Designing an antibody against a helix-hairpin-helix protein

The target is a helix-hairpin-helix protein from Actinomycetes, possibly a single domain of it: MGTTGLAGPAPSRLTQRTGTDRTELPDRLGKPALRALAQAGISDLDAVAGHSRTELSALHGVGPRAIGILAELLAADGRDFRS

The starting antibody Fv, numbered sequentially along each chain: VH: QVQLVQSGAEVKKPGSSVKVSCKASGGTSSIYSISWVRQAPGQGLEWMGGIITLLDRANYAQKFQGRVTITADESTSTAYMELSSLRSEDTAVYYCARWFRRKSDDSSGGGVITIIWGQGTTVTVSS VL: QSALTQPASVSASPGQSITISCTGTSSDVGNLKRVSWYQQHPGKAPKLLIFDVKRASSGVSHRFSGSKSGNTASLTISGLQAEDEADYYCASKLGYMVYVFGTGTKVTVL

Modelled complex:
């Protein structure tokens, strides 16, 4: 990466497994939320950022806890749900 | 509302280490991510690294790789930044910061993003 | 590696508009990504003004606007007021939760 580095075990290629732009959704979301998101074609954080909070909340299995976790993951990257 | 409260000022000798704490308090927020930013006297902002507990991941700026360790204890809502092998150039104010999405009733646009900053911790490295 | 370049200082009279540039390199940092802008008054922690290029942070005046063209992002302050006298920083994303700040711009209100 540039002037700032990424912490991680895979230093050589910088953009390989640990250096990719995509961020997979964590197991902490819970299986119901992960299944609902997957069924809607949402498998990473970039896909999450393409949806509004309201759209995601309407998915059966995606409750307030899951939305809160997604919001935190987006915010840590300086992003928000689609308006 | 949520606040980030940092540990107090430190005076250190070259070659030693410093560990600054950053505790989230107020509200109901858990500590999920914290960035560390420093600012030497009269100088600009410098991103040092951060931790994302939801992903079990810490990221560091290349300049600090090998000297900085960032950790978090979710049970106490506290993050830590430890900088080793201190030099006089490490004299700075050290901030913790967290991106935060606040609830919005009718404010400026969609989700309401901001950053909550700690009050800063002055670390002075002198012989 | 490369920092983001900002002018060292910009000044204008009350009521005027100013624009602060933020330029990255394409070789080390790539194109600027999800640029954010920060205001810092002396002795205080920074305050987020703009994120994701042009989205206003909570409670930020509409006098602040952001834009990006190619590898240059801009912060515009319209209707300049005395309290706008501060240091301003851009930041660009290098990866997930990895950032770099610009060199900073001192704004003086004449």
């Amino acid at each position: 990466m540039g002037t700032t580095g990424l912490a991680g075990p895979a230093p050589s290629r910088l953009t390989q497994r640990t250096g990719t732009d995509r961020t997979e959704l964590p197991d902490r979301l819970g299986k119901p939320a992960l299944r609902a998101l997957a069924q809607a074609g949402i498998s990473d954080l970039d896909a999450v950022a393409g949806h509004s909070r309201t759209e995601l909340s309407a998915l059966h299995g995606v409750g307030p806890r899951a939305i809160g976790i997604l919001a935190e993951l987006l915010a840590a990257d300086g992003r928000d749900f689609r308006s | 509302q949520v606040q980030l409260v940092q540990s107090g000022a430190e005076v250190k000798k070259p070659g030693s280490s410093v560990k600054v704490s950053c505790k989230a308090s107020g509200g109901t927020s858990s500590i999920y991510s914290i960035s560390w930013v420093r600012q030497a006297p009269g100088q600009g902002l410098e991103w040092m690294g951060g931790i994302i507990t939801l992903l079990d991941r810490a990221n560091y700026a290349q300049k600090f790789q090998g000297r900085v360790t960032i950790t978090a204890d979710e049970s106490t809502s506290t993050a830590y930044m430890e900088l080793s092998s201190l030099r006089s150039e490490d004299t700075a104010v050290y901030y913790c910061a967290r991106w935060f999405r606040r609830k919005s009733d009718d404010s400026s646009g969609g989700g309401v993003i901001t950053i909550i900053w700690g009050q800063g911790t002055t670390v002075t490295v002198s012989s | 590696q490369s920092a983001l370049t900002q002018p060292a200082s910009v000044s204008a009279s009350p009521g005027q508009s100013i624009t602060i540039s933020c330029t990255g390199t394409s070789s080390d940092v790539g194109n600027l990504k999800r640029v954010s802008w920060y205001q810092q008054h002396p002795g205080k922690a920074p305050k987020l003004l703009i994120f994701d290029v042009k989205r206003a942070s909570s409670g930020v005046s509409h006098r602040f606007s952001g834009s990006k063209s190619g590898n240059t992002a801009s912060l515009t302050i319209s209707g300049l007021q005395a309290e706008d006298e501060a240091d301003y920083y851009c930041a660009s994303k290098l990866g997930y939760m990895v950032y770099v700040f610009g060199t900073g711009t001192k704004v003086t209100v004449l």

All structures and binding effects described here are computed, and none has been measured.

1. Is light-chain Arg34Tyr predicted to strengthen the antibody's hold on the target? No, modelled binding gets weaker. In CDR-L1, Arg34 forms a salt bridge with target Asp77 and rests against target Arg79 despite their like charges. Tyrosine keeps only the Arg79 contact, and the pose shifts, breaking the bridge from heavy-chain Arg98 to target Glu72. Pairing with Asp77 seems worth more than relieving the repulsion, so the starting sequence remains the working design.

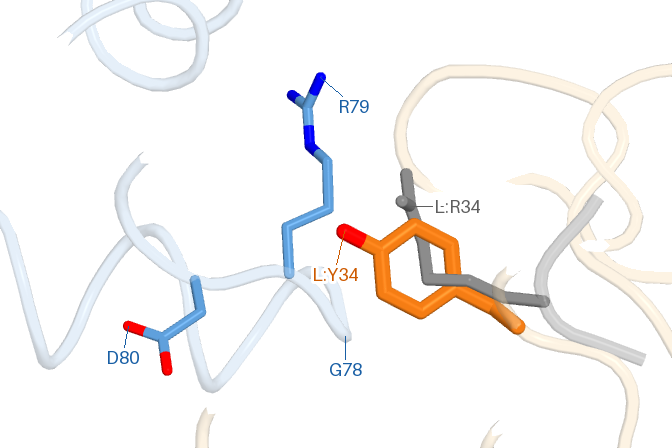
Light-chain Arg34Tyr near target Gly78, Arg79 and Asp80, with the old side chain overlaid in gray, the new one in orange and target residues in blue. Dashes in these pictures mark polar contacts in a single prediction; the description keeps to bonds found in a majority of the models.

2. Would light-chain Tyr96Gly help or hurt the interaction? It hurts greatly, by prediction, and is dropped. This CDR-L3 tyrosine packs against target Leu45 and Asp77 and hydrogen-bonds to the backbone of target Leu73. Glycine has no side chain to supply those contacts and makes the loop more flexible, either of which could explain why no reliable pose emerges.

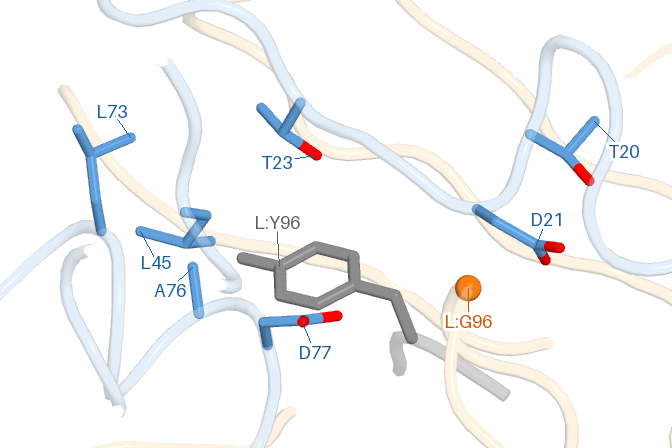
Light-chain Tyr96Gly with target Thr23, Leu45, Leu73 and Asp77.

3. Will the target be bound less tightly after heavy-chain Ile52Tyr and Leu55His plus light-chain Val98Thr? Yes, far less tightly in the model, which cannot place the antibody with confidence. In CDR-H2, Ile52 only grazes target Leu73, while Leu55 sits against target Thr23, Pro26 and Leu73. Val98 in CDR-L3 has no lasting contact. Polar histidine may suit that largely nonpolar patch poorly, or tyrosine may crowd it, but the effects cannot be separated. None is kept.

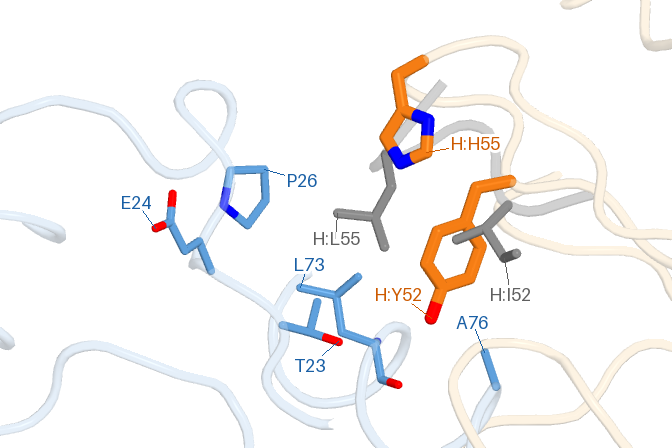
Heavy-chain Leu55His and Ile52Tyr, overlaid on the earlier pose near target Thr23, Pro26 and Leu73.

4. Which binds more strongly, heavy-chain Trp99Phe or the working design? The working design does, as computed, and it stays. Trp99 in CDR-H3 lies over target Ala75, Ala76 and Gly78, small residues that let a side chain approach the backbone closely. Phenylalanine touches Asp77 and Gly78 instead, in a different pose. Losing the alanine contacts may contribute, although the rearrangement makes the cause hard to locate.

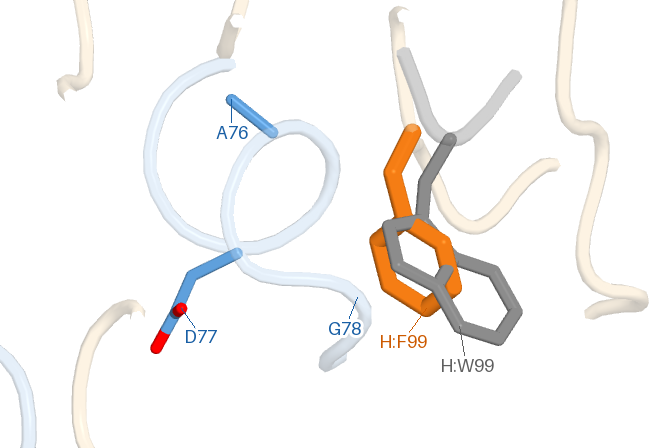
Heavy-chain Trp99Phe, old and new overlaid, beside target Ala76, Asp77 and Gly78.

5. What is the expected outcome of heavy-chain Gly110Pro with light-chain Tyr96Arg and Met97Ser? Binding is likely impaired, and the set is discarded. The antibody docks differently, with Arg96 bridging to target Asp46 in place of tyrosine's contacts with Leu45, Leu73 and Asp77. Ser97 hydrogen-bonds to target Asp77 but lacks methionine's packing on Ala76, and Pro110 in CDR-H3 loses glycine's faint touch on target Asp80. A new salt bridge apparently cannot offset the combined changes.

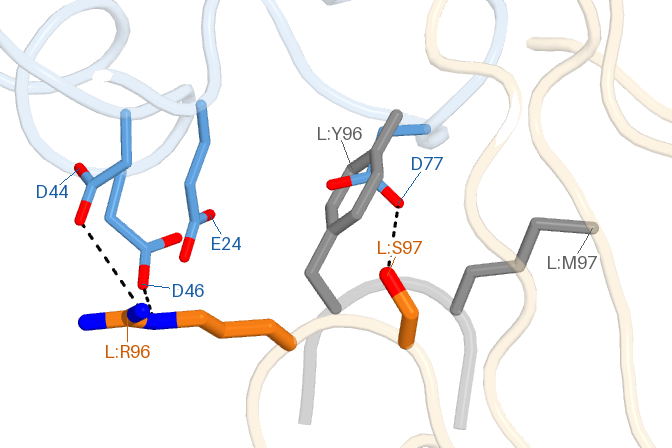
Light-chain Tyr96Arg and Met97Ser, old and new overlaid, with target Glu24, Asp44, Asp46 and Asp77.

6. Is the combination of heavy-chain Ile52Leu and Gly111Asp with light-chain Leu94Lys affinity-enhancing, affinity-reducing or neutral? It is predicted to reduce affinity and is not retained. Leu52 gains packing on target Ala76, and Asp111 in CDR-H3 trades a marginal contact with target Asp80 for a salt bridge to Arg53. Position 94 in CDR-L3 makes no steady contact either way. As the pose moves, however, light-chain Met97 loses its backbone hydrogen bond to target Asp77, which may outweigh the gains.

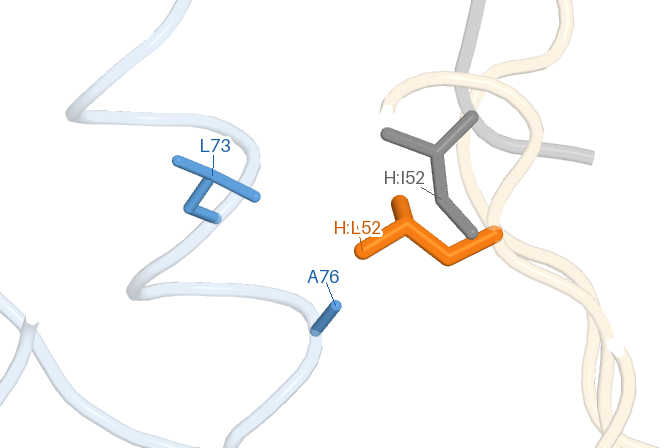
Heavy-chain Ile52Leu beside target Leu73 and Ala76.

7. Does heavy-chain Ile113Tyr strengthen the hold on the target? No, predicted binding stays roughly where it was, so isoleucine remains. This CDR-H3 residue packs against target Asp80, and the longer tyrosine also reaches Ala75 and hydrogen-bonds to the Arg79 backbone. The accompanying shift costs light-chain Arg55 its salt bridge to Asp80 and light-chain Tyr99 its hydrogen bond to target Ala76. Gains and losses appear to cancel.

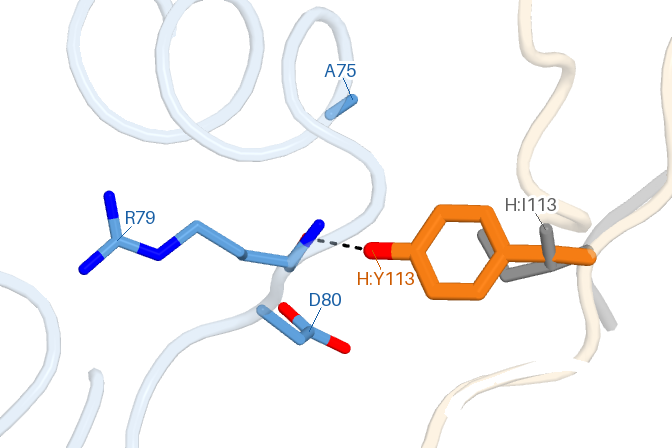
Heavy-chain Ile113Tyr, old and new overlaid, with target Ala75, Arg79 and Asp80.

8. Would heavy-chain Tyr32Phe help or hurt? Neither, according to the model, and the working design is unchanged. Tyr32 in CDR-H1 just brushes target Glu72. Without the hydroxyl, the ring has no steady contact and the pose adjusts, suggesting that little depends on this peripheral touch.

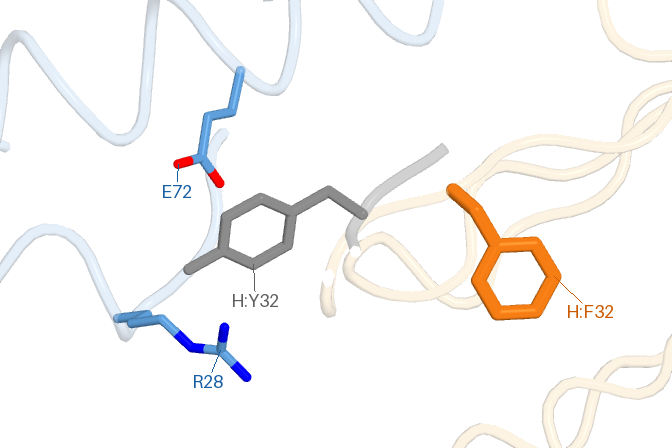
Heavy-chain Tyr32Phe near target Arg28 and Glu72.

9. Will the target be held less tightly after heavy-chain Trp99Phe with light-chain Phe51Tyr and Gly95Phe? Yes, predicted binding falls sharply, with no dependable pose, and all three are dropped. Framework Phe51 ordinarily packs on target Asp80, and Gly95 in CDR-L3 lies just within reach of target Asp77. Trp99Phe alone costs less in round 4, so the light-chain substitutions probably add harm. A ring replacing glycine could crowd the loop, though this is not tested alone.

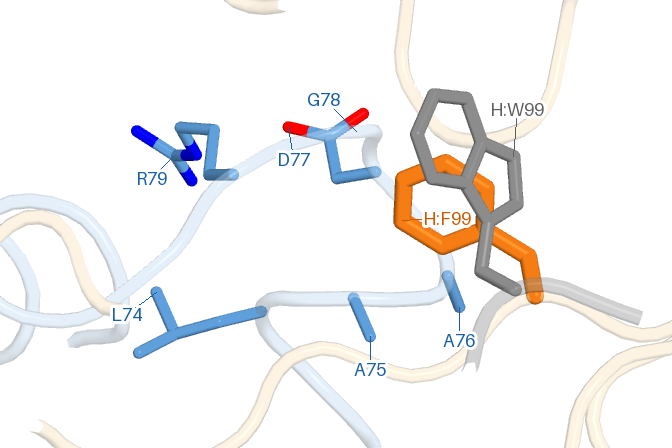
Heavy-chain Trp99Phe, overlaid on the earlier pose along target Leu74 to Arg79.

10. Which binds more strongly, the working design or a variant with heavy-chain Trp99Leu and Arg101Leu plus light-chain Tyr96Phe? The variant is predicted to be stronger and becomes the working design. In CDR-H3, Arg101 bridges to target Asp80 and touches Phe81, but sits near the like charge of target Arg53. Leu101 removes that repulsion along with the bridge, and packs on Ala71, Ala75, Asp80 and Phe81. Leu99 keeps only target Ala75. Phe96 gives up the hydrogen bond to target Leu73 while adding Thr23 to its Leu45 and Asp77 contacts. Better nonpolar fit is a plausible explanation, but no single substitution can take the credit.

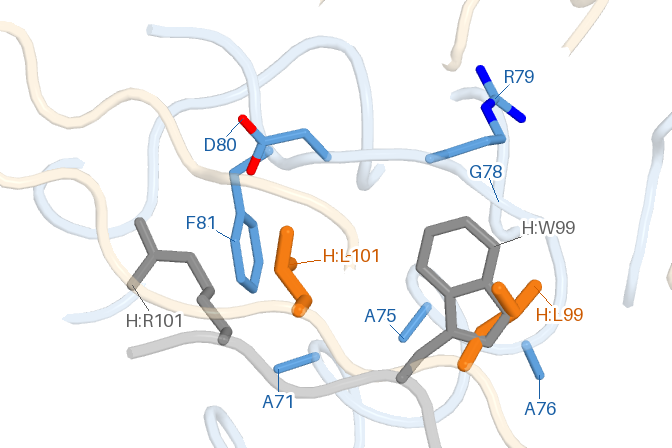
Heavy-chain Arg101Leu and Trp99Leu with target Ala71, Ala75, Asp80 and Phe81.

11. What is the expected effect of heavy-chain Ile52Asn? Binding is likely improved, and the substitution is carried forward. Isoleucine skims target Leu73, and asparagine only skims Leu73 and Ala76, so direct contacts explain little. The pose shifts and nearby heavy-chain Leu55 picks up packing on target Thr23, hinting that asparagine lets CDR-H2 settle more favorably.

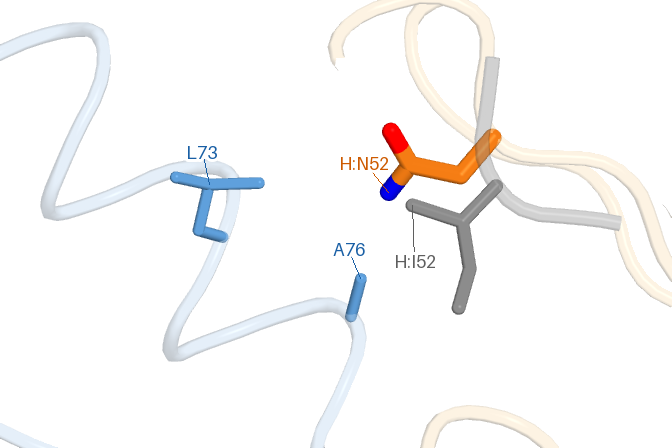
Heavy-chain Ile52Asn beside target Leu73 and Ala76.

12. Does light-chain Tyr99Asn count as affinity-enhancing, affinity-reducing or neutral? It is affinity-enhancing in the model and joins the working design. This CDR-L3 tyrosine hydrogen-bonds to the backbone of target Ala76, whereas the shorter asparagine makes no lasting contact. The contacts do not account for the gain, though removing a bulky ring may let the surrounding loops seat better as the pose shifts.

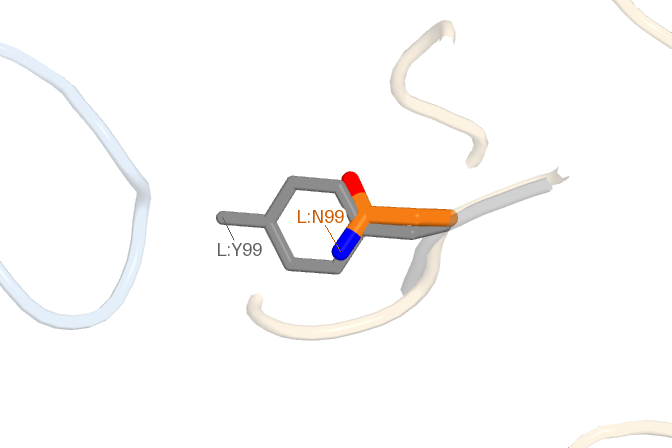
Light-chain Tyr99Asn, old and new overlaid, with no target residue close enough to be drawn.

13. Does heavy-chain Leu55Phe strengthen the antibody's grip? No, computed binding weakens, and leucine stays. Both side chains touch target Thr23, Pro26 and Leu73, but the pose moves with the larger ring. Some packing appears elsewhere, while light-chain Lys93 loses its salt bridge to target Asp77, light-chain Arg55 its packing on Asp80, and heavy-chain Ile113 its contact with Ala75. Extra bulk at one end of the interface seems to disturb the other.

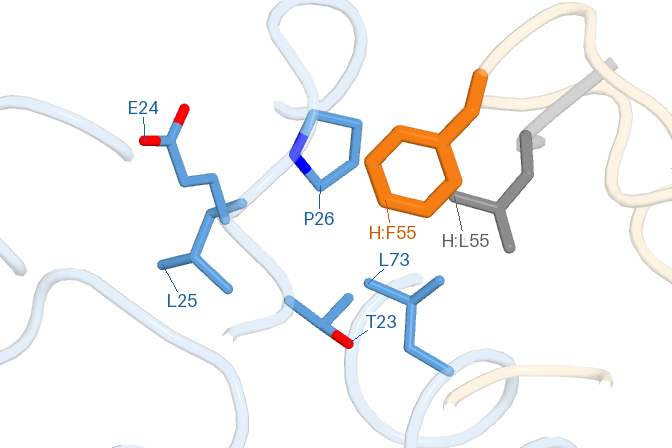
Heavy-chain Leu55Phe with target Thr23, Pro26 and Leu73.

14. Would heavy-chain Phe100Leu and Ile113Lys with light-chain Gly95Phe help or hurt? They are predicted to hurt severely, leaving no convincing pose, and are discarded. Phe100 in CDR-H3 hardly meets target Ala75, but Ile113 now packs on Ala75, Gly78 and Arg79, where lysine would bring a positive charge near an arginine. Gly95Phe, beside target Asp77, also features in round 9's large loss, which makes it a suspect without proving it responsible.

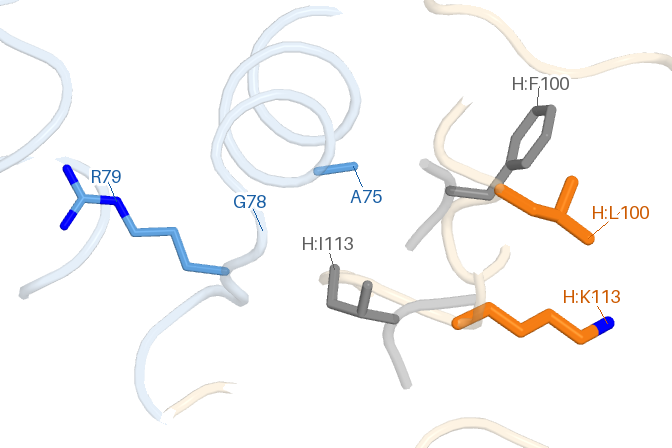
Heavy-chain Ile113Lys and Phe100Leu, overlaid on the earlier pose near target Ala75, Gly78 and Arg79.

15. Will the target be bound less tightly after light-chain Phe96Tyr? No, about equally tightly by prediction, so phenylalanine is retained. Tyrosine keeps the packing on target Thr23, Leu45 and Asp77 and restores the hydrogen bond to the Leu73 backbone. Light-chain Lys93 also gains one to the Asp77 backbone. Since these bring no clear benefit, the ring appears to matter more than its hydroxyl, and round 10's gain more likely comes from its heavy-chain substitutions.

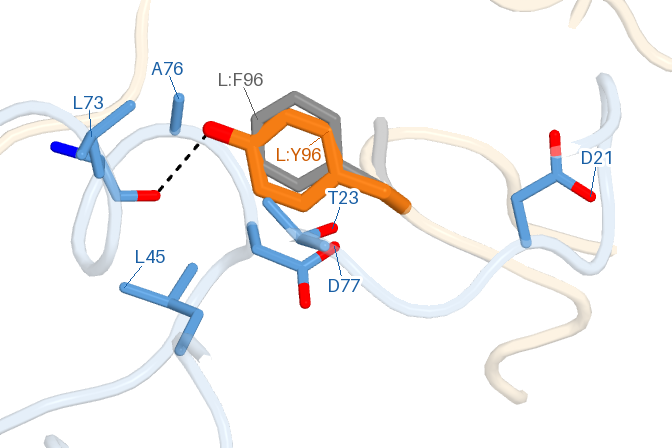
Light-chain Phe96Tyr with target Thr23, Leu45, Leu73 and Asp77.

The best design overall carries heavy-chain Ile52Asn, Trp99Leu and Arg101Leu with light-chain Tyr96Phe and Tyr99Asn. It has a confidently modelled interface and is predicted to bind far better than the start.

Its sequence is: VH: QVQLVQSGAEVKKPGSSVKVSCKASGGTSSIYSISWVRQAPGQGLEWMGGINTLLDRANYAQKFQGRVTITADESTSTAYMELSSLRSEDTAVYYCARLFLRKSDDSSGGGVITIIWGQGTTVTVSS VL: QSALTQPASVSASPGQSITISCTGTSSDVGNLKRVSWYQQHPGKAPKLLIFDVKRASSGVSHRFSGSKSGNTASLTISGLQAEDEADYYCASKLGFMVNVFGTGTKVTVL

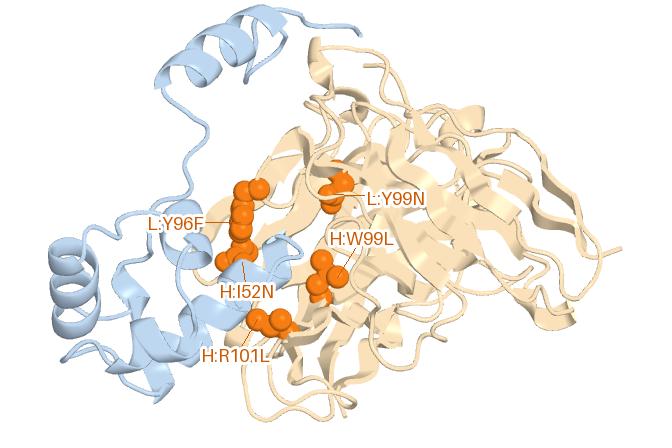
The whole final complex, with the target pale blue, the antibody pale orange and side chains that differ from the start as orange spheres.

The predictions favor a binder that combines close nonpolar packing with positive charges facing the target's acidic residues. Light-chain Arg34 and Lys93 pair with target Asp77, light-chain Arg55 with Asp80, and heavy-chain Arg98 with Glu72, while heavy-chain Glu74 meets target Arg28. Of these, only Arg34 is tested directly.

For packing, they favor an aromatic ring at light-chain 96 against target Thr23, Leu45 and Asp77, with light-chain Met97 covering Ala76 and bonding through its backbone to Asp77. Heavy-chain Leu54 and Leu55 cover the patch around target Leu73. Heavy-chain Leu101, adopted together with Leu99, lies against target Ala71, Ala75 and Phe81, and an uncharged isoleucine or tyrosine suits heavy-chain 113. At heavy-chain 52 and light-chain 99, asparagine is preferred to the original residues despite making little or no contact.

The predictions argue against removing the ring at light-chain 96 or the charge at light-chain 34, and against phenylalanine at heavy-chain 55 or 99. Less certainly, they discourage bulk at light-chain 95 and positive charge at heavy-chain 101 or 113, near target arginines. Above all, they favor preserving the contacts around target Asp77 and Asp80, since a new salt bridge or hydrogen bond tends to bring no net gain when the pose moves and those contacts give way.